The target is a DUF3168 domain-containing protein from Actinomycetes.

Target sequence, numbered from its first residue: MTGPLPVPVDVVELVLGVLRPLLAACPEPVLAGLKVSTETGHGPQGGPPSLPWLRLTEEGHTWRWPAVQRVVLRLTCWHRTDHDAKAAVGLALALLCTLRGTRGLLDAEPIAGPIAAPDPHTRKPLATATVAVHVRTPARP

Starting nanobody, numbered sequentially along the chain rather than by an antibody scheme: QVQLVESGGGLVQPGRSLRLSCAASGYTYTILAMAWYRQAPGKQRELVASILIGDLTNYADSVKGRFTISRDNGKNTVYLQMNSLKPEDTAVYYCNVDNTDYWGQGTQVTVSS

Predicted structure:
């Protein structure tokens, strides 16, 4: 094999790595104590983190070989009220959408939400949004 | 290795101004957020102001309208303009990048008659 080998990056982990510092730098009360994770970063025994909790999940992944990955992410926040869940998701979505070519994240474009609704199983307040992100695929030297 | 160097502190009378600077070196990532924290003796370190990529700024309620955070484009330097200083602003001021565990020595600000 000759030349560089592009290998897909884990986009959910990349987005987690940029979103955590951005959210931590916002002193908004709705973000106080917010845990940000993925399903693979879930607590032991599969239980959810304490509230408030923002979860990132991958809903679709298209690799435009060799250079660009398009991933649809779902942002889900459980909070104390529907209003607070929606506010937290909205802030996370807005911060992510300010990034242009940062740390390999080419852009982020909102698809749906934020929409608030109680969790149908637990009745805890939650809100969701979806966003399409484009990421540059790194090449192995 | 990452180094954070704060400067610009000093002893001033109430109502006066100071401008703090912080230079970050050895940090290879594009900085997403820069922040000023302060810690008074016997108290926990608290966020004073932050500036995010895209120039979105945030301030603690106790400093709104008096302090202004800014950054130098193309450099990893953040500033805090502190106007109308009060004795309760007395603290060691620290800068931070991307909510990391990297901290400098800080710069002492003392506001006293």

Every structure and every change in binding described here comes from computation, not from a laboratory measurement.

The first candidate carries p.Tyr29Gly. In the parent, here the starting design, Tyr29 sits in CDR1 and its ring packs against the target's Arg103. Mutant: p.Tyr29Gly; predicted classification: affinity-enhancing. Gly29 has no side chain and keeps no steady contact with the target. The likely reading is that the tyrosine contributes little here, since Tyr27, Thr30, Leu32 and Asp98 of the binder also reach Arg103. Gly29 is carried forward into the new parent.

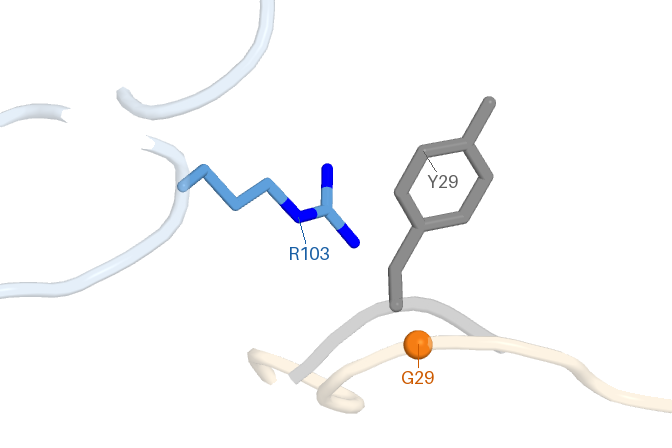
Close-up of p.Tyr29Gly, with the old side chain in gray, the new residue in orange and the target's Arg103 in blue. Throughout, dashed lines are the polar contacts of just the one model drawn; only those that persist from model to model count as bonds in the text.

The next candidate makes p.Leu52Tyr. Leu52 is in CDR2, where it packs on the target's Leu22, a greasy helix residue. Effect of p.Leu52Tyr on target engagement: predicted to be greatly reduced relative to the parent. The model finds no placement it trusts, so there are no new contacts to read. Tyrosine is larger than leucine and adds a hydroxyl, but nothing shows which difference matters, and the result stays unexplained. Leu52 is retained.

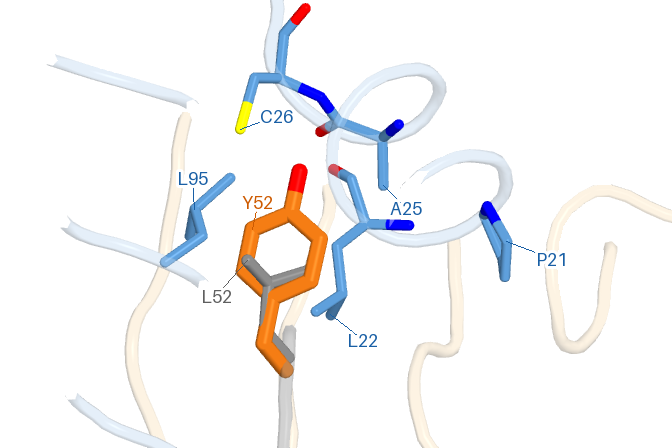
Close-up of p.Leu52Tyr laid onto the parent's pose, with the target's Pro21, Leu22, Ala25, Cys26 and Leu95.

Now p.Leu32Arg + p.Leu52His. Leu32, in CDR1, packs on the target's Val18 and Arg103; Leu52 packs on Leu22. Here's the takeaway for p.Leu32Arg + p.Leu52His: binding is predicted to deteriorate badly. Again the binder cannot be placed with confidence. A probable contributor is Arg32, which puts a positive charge where the parent has a nonpolar side chain beside the target's own positive Arg103. His52 also replaces a nonpolar side chain, and the two effects cannot be separated. The parent stands.

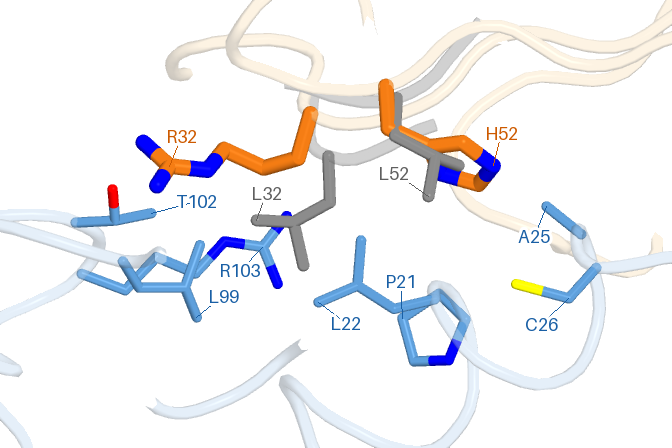
Close-up of p.Leu32Arg + p.Leu52His laid onto the parent's pose, with the target's Pro21, Leu22, Ala25, Cys26, Leu99, Thr102 and Arg103.

The candidate p.Thr30Ile changes a CDR1 residue whose backbone hydrogen-bonds to the target's Arg103. What p.Thr30Ile does, basically, is reduce predicted binding by a large margin. No reliable pose emerges. Isoleucine still has a backbone that could make such a bond, so losing the bond is not an inevitable result of the substitution. What certainly changes is the side chain, from polar to wholly nonpolar, and that may suit this charged neighborhood poorly. Thr30 stays.

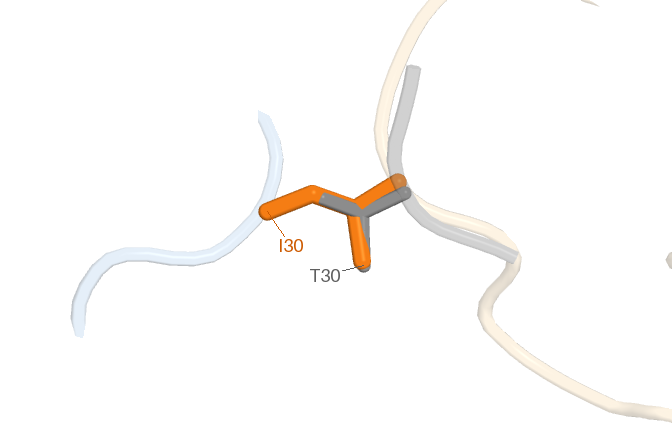
Close-up of p.Thr30Ile, in which no target residue is close enough to be drawn.

Two loops change together in p.Leu52Pro + p.Asp98Phe. Leu52 packs on the target's Leu22, while Asp98, in CDR3, packs on Pro21 and forms a salt bridge with Arg103. In the p.Leu52Pro + p.Asp98Phe variant, the binder's hold on the target is predicted to be far weaker. The complex has no dependable arrangement. Phenylalanine carries no charge and cannot replace the salt bridge, a plausible part of the loss, though Pro52 may share the blame. Neither substitution is kept.

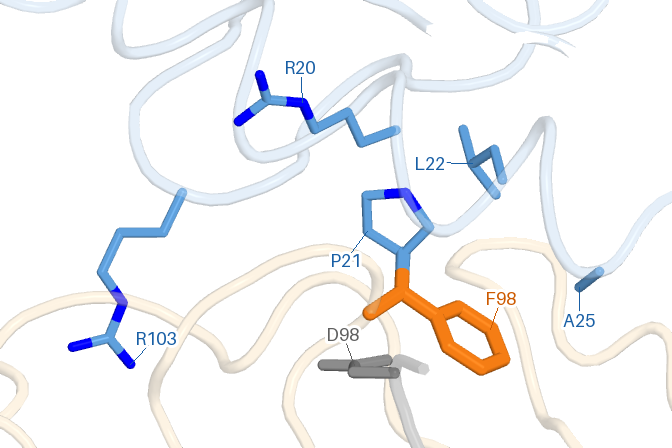
Close-up of p.Asp98Phe, with the target's Arg20, Pro21, Leu22, Ala25 and Arg103.

Beside it in CDR3, p.Asn99Ile replaces an asparagine that packs on the target's Ala24. Scored the p.Asn99Ile variant; predicted verdict: strongly detrimental. The model loses its confident pose here too. Isoleucine is about as large as asparagine but has no polar amide, so polarity at this position may matter. The parent's recorded contact, simple packing on an alanine, does not show why. Asn99 remains.

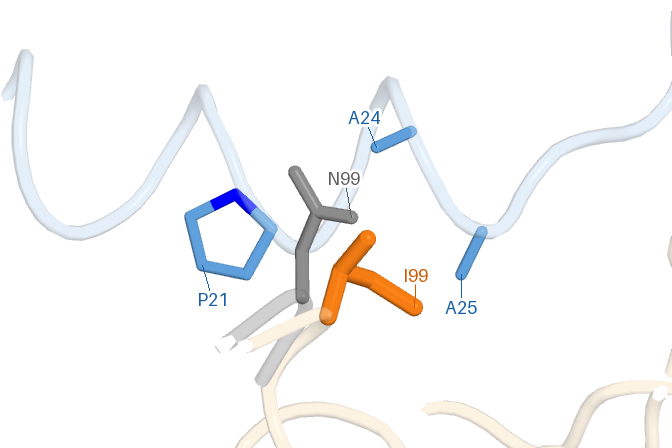
Close-up of p.Asn99Ile, with the target's Pro21, Ala24 and Ala25.

The pair p.Ile53Lys + p.Asn99Trp touches CDR2 and CDR3. Ile53 packs on the target's Thr102, and Asn99 on Ala24. Mutant: p.Ile53Lys + p.Asn99Trp; predicted classification: strongly affinity-reducing. No trustworthy interface is returned. Trp99 is much bulkier than asparagine and may not fit against the helix, while Lys53 brings a positive charge to the side of the site that holds Arg103. The pair does not reveal which matters more, and the parent is unchanged.

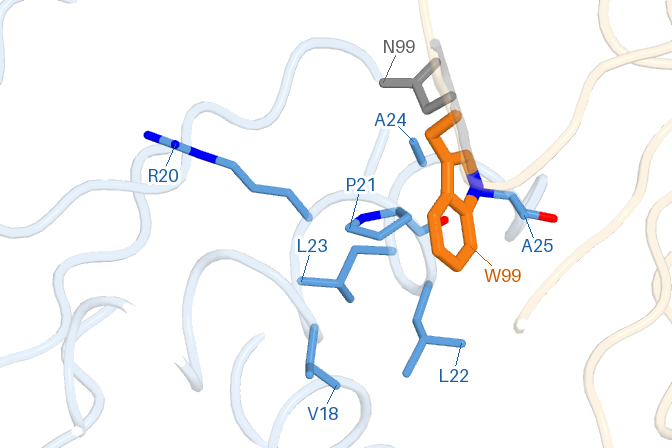
Close-up of p.Asn99Trp laid onto the parent's pose, with the target's Val18, Arg20, Pro21, Leu22, Leu23, Ala24 and Ala25.

Next comes p.Asn58Asp, near the end of CDR2, where Asn58 packs on the target's Pro27. Effect of p.Asn58Asp on target engagement: predicted to be sharply reduced relative to the parent. The pose is not resolved with any confidence. The change is nearly one of charge alone: aspartate has almost the same size as asparagine but is negative. A charge gains little from proline, and the target's next residue, Glu28, is negative as well, so repulsion is a reasonable guess. Asn58 is kept.

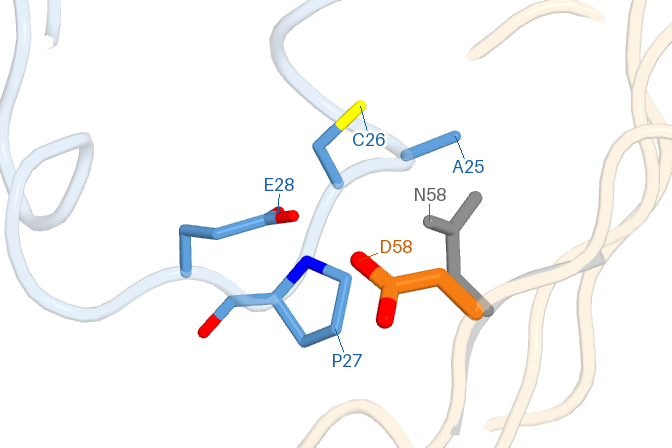
Close-up of p.Asn58Asp laid onto the parent's pose, with the target's Ala25, Cys26, Pro27 and Glu28.

In p.Ser50Trp + p.Leu52Trp, two CDR2 residues become tryptophan. The Ser50 side chain hydrogen-bonds to the backbone of the target's Ala25 and packs on that residue; Leu52 packs on Leu22. Here's the takeaway for p.Ser50Trp + p.Leu52Trp: binding is predicted to deteriorate severely. The model cannot settle the binder on the site. Two large rings probably crowd a surface that the small serine meets closely, though the pair does not say which ring does the harm. Both original residues stay.

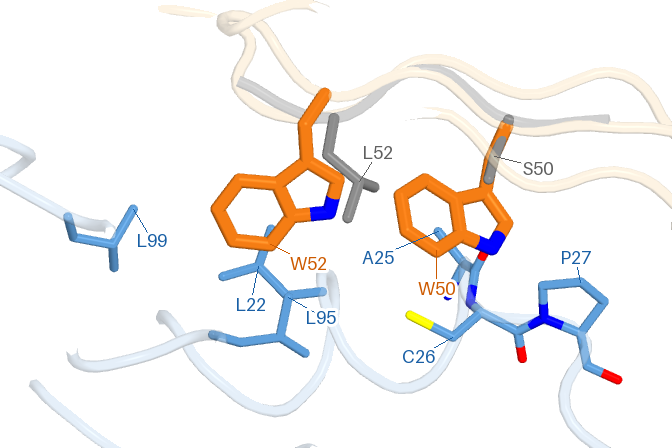
Close-up of p.Ser50Trp + p.Leu52Trp laid onto the parent's pose, with the target's Leu22, Ala25, Cys26, Pro27, Leu95 and Leu99.

The candidate p.Leu32Ile + p.Leu52Trp alters two nonpolar residues, Leu32 on the target's Val18 and Arg103, and Leu52 on Leu22. What p.Leu32Ile + p.Leu52Trp does, basically, is reduce predicted binding by a wide margin. This time there is a pose to inspect, but it differs from the parent's. Ile32 now meets Leu22, Leu95, Thr98 and Leu99, and Trp52 covers Leu22, Ala25, Cys26 and Pro27. Plenty of nonpolar contact therefore does not guarantee a good prediction; the shifted binding mode may be the cost. The parent is retained.

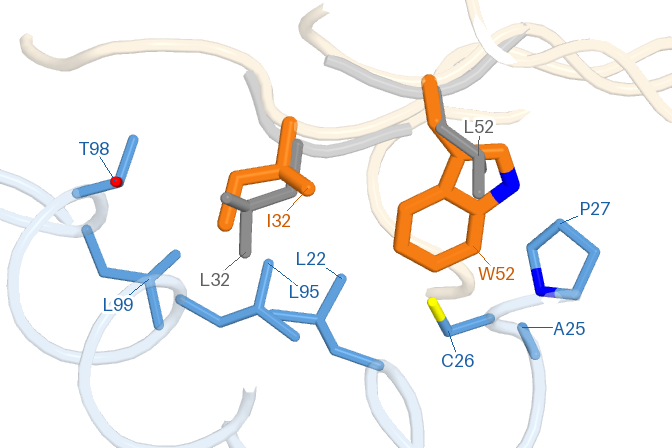
Close-up of p.Leu32Ile + p.Leu52Trp with the old binder laid onto the new pose, showing the target's Leu22, Ala25, Cys26, Pro27, Leu95, Thr98 and Leu99.

With p.Asn58Met + p.Asp101Glu, the CDR2 residue on the target's Pro27 changes again, together with a CDR3 residue that has no steady target contact. In the p.Asn58Met + p.Asp101Glu variant, the binder's hold on the target is predicted to be stronger. Met58 packs on both Cys26 and Pro27, and the framework residue Leu47 gains contact with Cys26. Glu101 still touches nothing steadily. A longer, nonpolar side chain plausibly suits this patch, but the pair does not isolate Met58's effect. Both substitutions are carried forward.

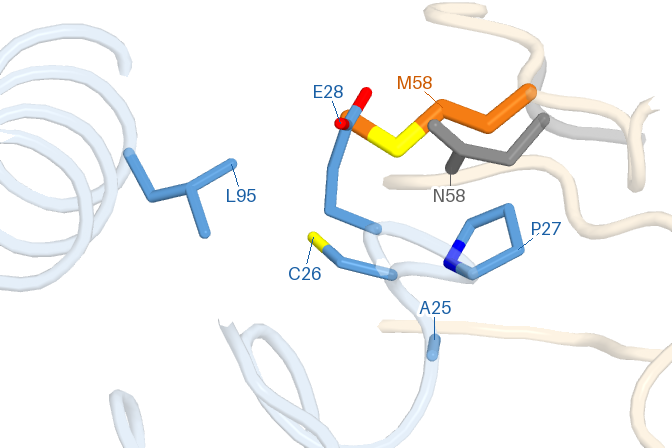
Close-up of p.Asn58Met, with the target's Ala25, Cys26, Pro27, Glu28 and Leu95.

On that parent, p.Gly29Glu + p.Leu52Tyr revisits two positions. Gly29 has no steady contact, and Leu52 packs on the target's Leu22. Scored the p.Gly29Glu + p.Leu52Tyr variant; predicted verdict: beneficial. Glu29 packs on Arg103 and forms a salt bridge with it. Tyr52 packs on Leu22, Ala25 and Leu95, and its side chain hydrogen-bonds to the backbone of Leu22, Ala25 and Cys26. Tyr27 loses its hydrogen bond to Arg103, and Ile53 its contact with Thr102. The new polar contacts probably outweigh those losses. Tyr52 fared badly in an earlier parent with Gly29 and Asn58, so its value seems to depend on context. Both substitutions join the parent.

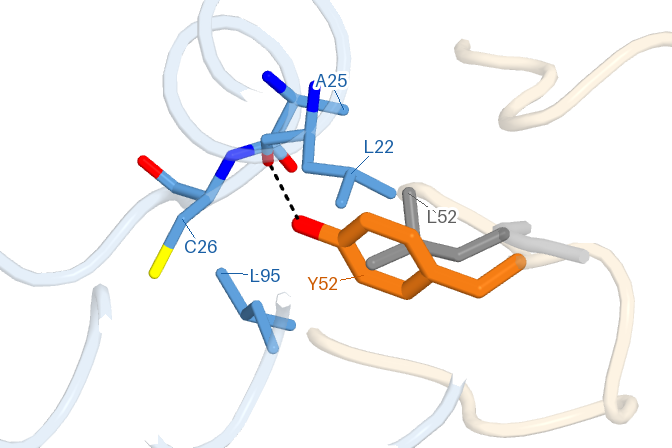
Close-up of p.Leu52Tyr, with the target's Leu22, Ala25, Cys26 and Leu95.

CDR3 changes at neighboring positions in p.Asp98Arg + p.Asn99Ile. Asp98 packs on the target's Pro21 and pairs with Arg103; Asn99 packs on Pro21 and Ala24. Mutant: p.Asp98Arg + p.Asn99Ile; predicted classification: strongly affinity-reducing. Arg98 now packs on Ala24, with its salt bridge gone, and Ile99 only grazes Arg103. Leu32 picks up Pro21, but Glu29 no longer packs on Arg103. Reversing the charge at 98 sets positive against positive, a likely cause, although Ile99 also failed alone. The parent keeps Asp98 and Asn99.

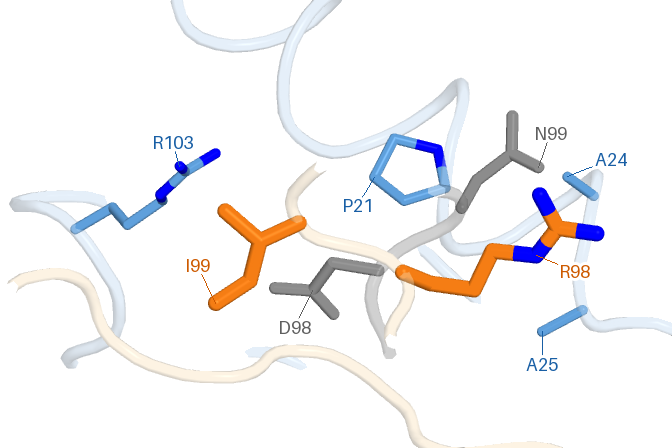
Close-up of p.Asp98Arg + p.Asn99Ile, with the target's Pro21, Ala24, Ala25 and Arg103.

The candidate p.Thr30Val + p.Ser50Asn changes the residue whose backbone bonds to the target's Arg103 and the one whose side chain bonds to the backbone of Ala25. Effect of p.Thr30Val + p.Ser50Asn on target engagement: predicted to be heavily reduced relative to the parent. Yet Val30 and Asn50 both keep their predecessors' contacts. The recorded loss is nearby, where Tyr52 gives up its hydrogen bond to the Ala25 backbone. The larger Asn50 may disturb that neighbor, but one lost bond hardly accounts for so large a drop. Neither change is adopted.

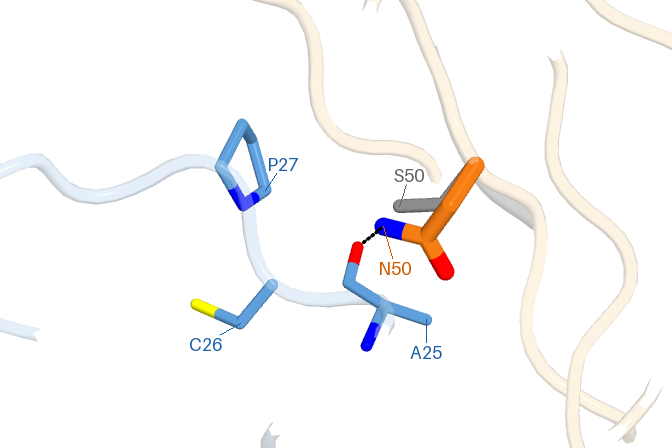
Close-up of p.Ser50Asn, with the target's Ala25, Cys26 and Pro27.

Position 50 changes alone in p.Ser50Phe, replacing the serine that packs on the target's Ala25 and hydrogen-bonds to its backbone. Here's the takeaway for p.Ser50Phe: binding is predicted to deteriorate drastically. No convincing pose is found. Phenylalanine is far larger, and its side chain cannot form a hydrogen bond like serine's; either difference could explain the result. Ser50 stays in the parent.

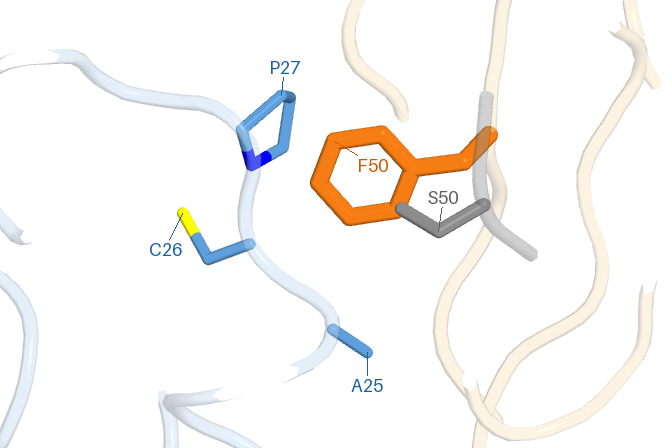
Close-up of p.Ser50Phe, with the target's Ala25, Cys26 and Pro27.

The best design overall is therefore the parent carrying Glu29, Tyr52, Met58 and Glu101, and it is predicted to bind far better than the starting nanobody.

Final sequence: QVQLVESGGGLVQPGRSLRLSCAASGYTETILAMAWYRQAPGKQRELVASIYIGDLTMYADSVKGRFTISRDNGKNTVYLQMNSLKPEDTAVYYCNVDNTEYWGQGTQVTVSS

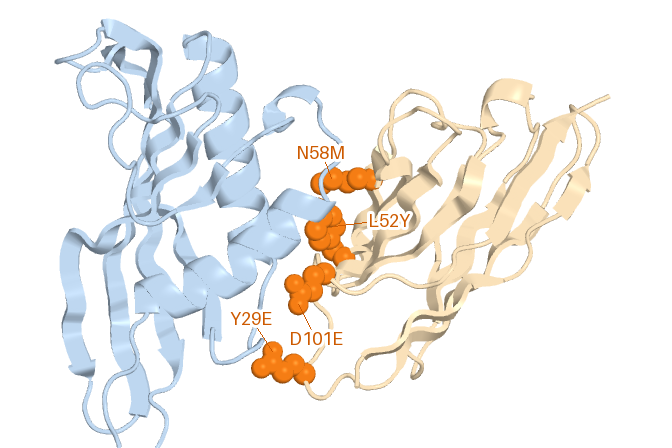
The whole final complex, with the target in pale blue, the binder in pale orange and the side chains that differ from the start as orange spheres.

The predictions favor a binder that matches two different surfaces. Around the target's Arg103 they favor negative charge: Asp98 forms a salt bridge, and both pairs that removed it fared much worse. Glu29 adds a second salt bridge, though it arrived together with Tyr52. Thr30 is best left alone, since isoleucine failed by itself and valine failed alongside Asn50. Leu32 should stay leucine on present evidence, with the caution that its replacements were always tested with changes at 52.

Along the stretch from Leu22 to Pro27, the predictions favor a small hydroxyl residue at 50, where Ser50 bonds to the Ala25 backbone; phenylalanine failed alone, and tryptophan and asparagine failed in pairs. Position 52 favors tyrosine in the final context, not as a universal rule. Position 58 favors nonpolar methionine over negative aspartate, though methionine came with Glu101. Asn99 is worth keeping against Pro21 and Ala24, even though its contacts do not explain why. Above all, avoid positive charge facing Arg103, bulk at position 50, and the assumption that more nonpolar contact means better binding.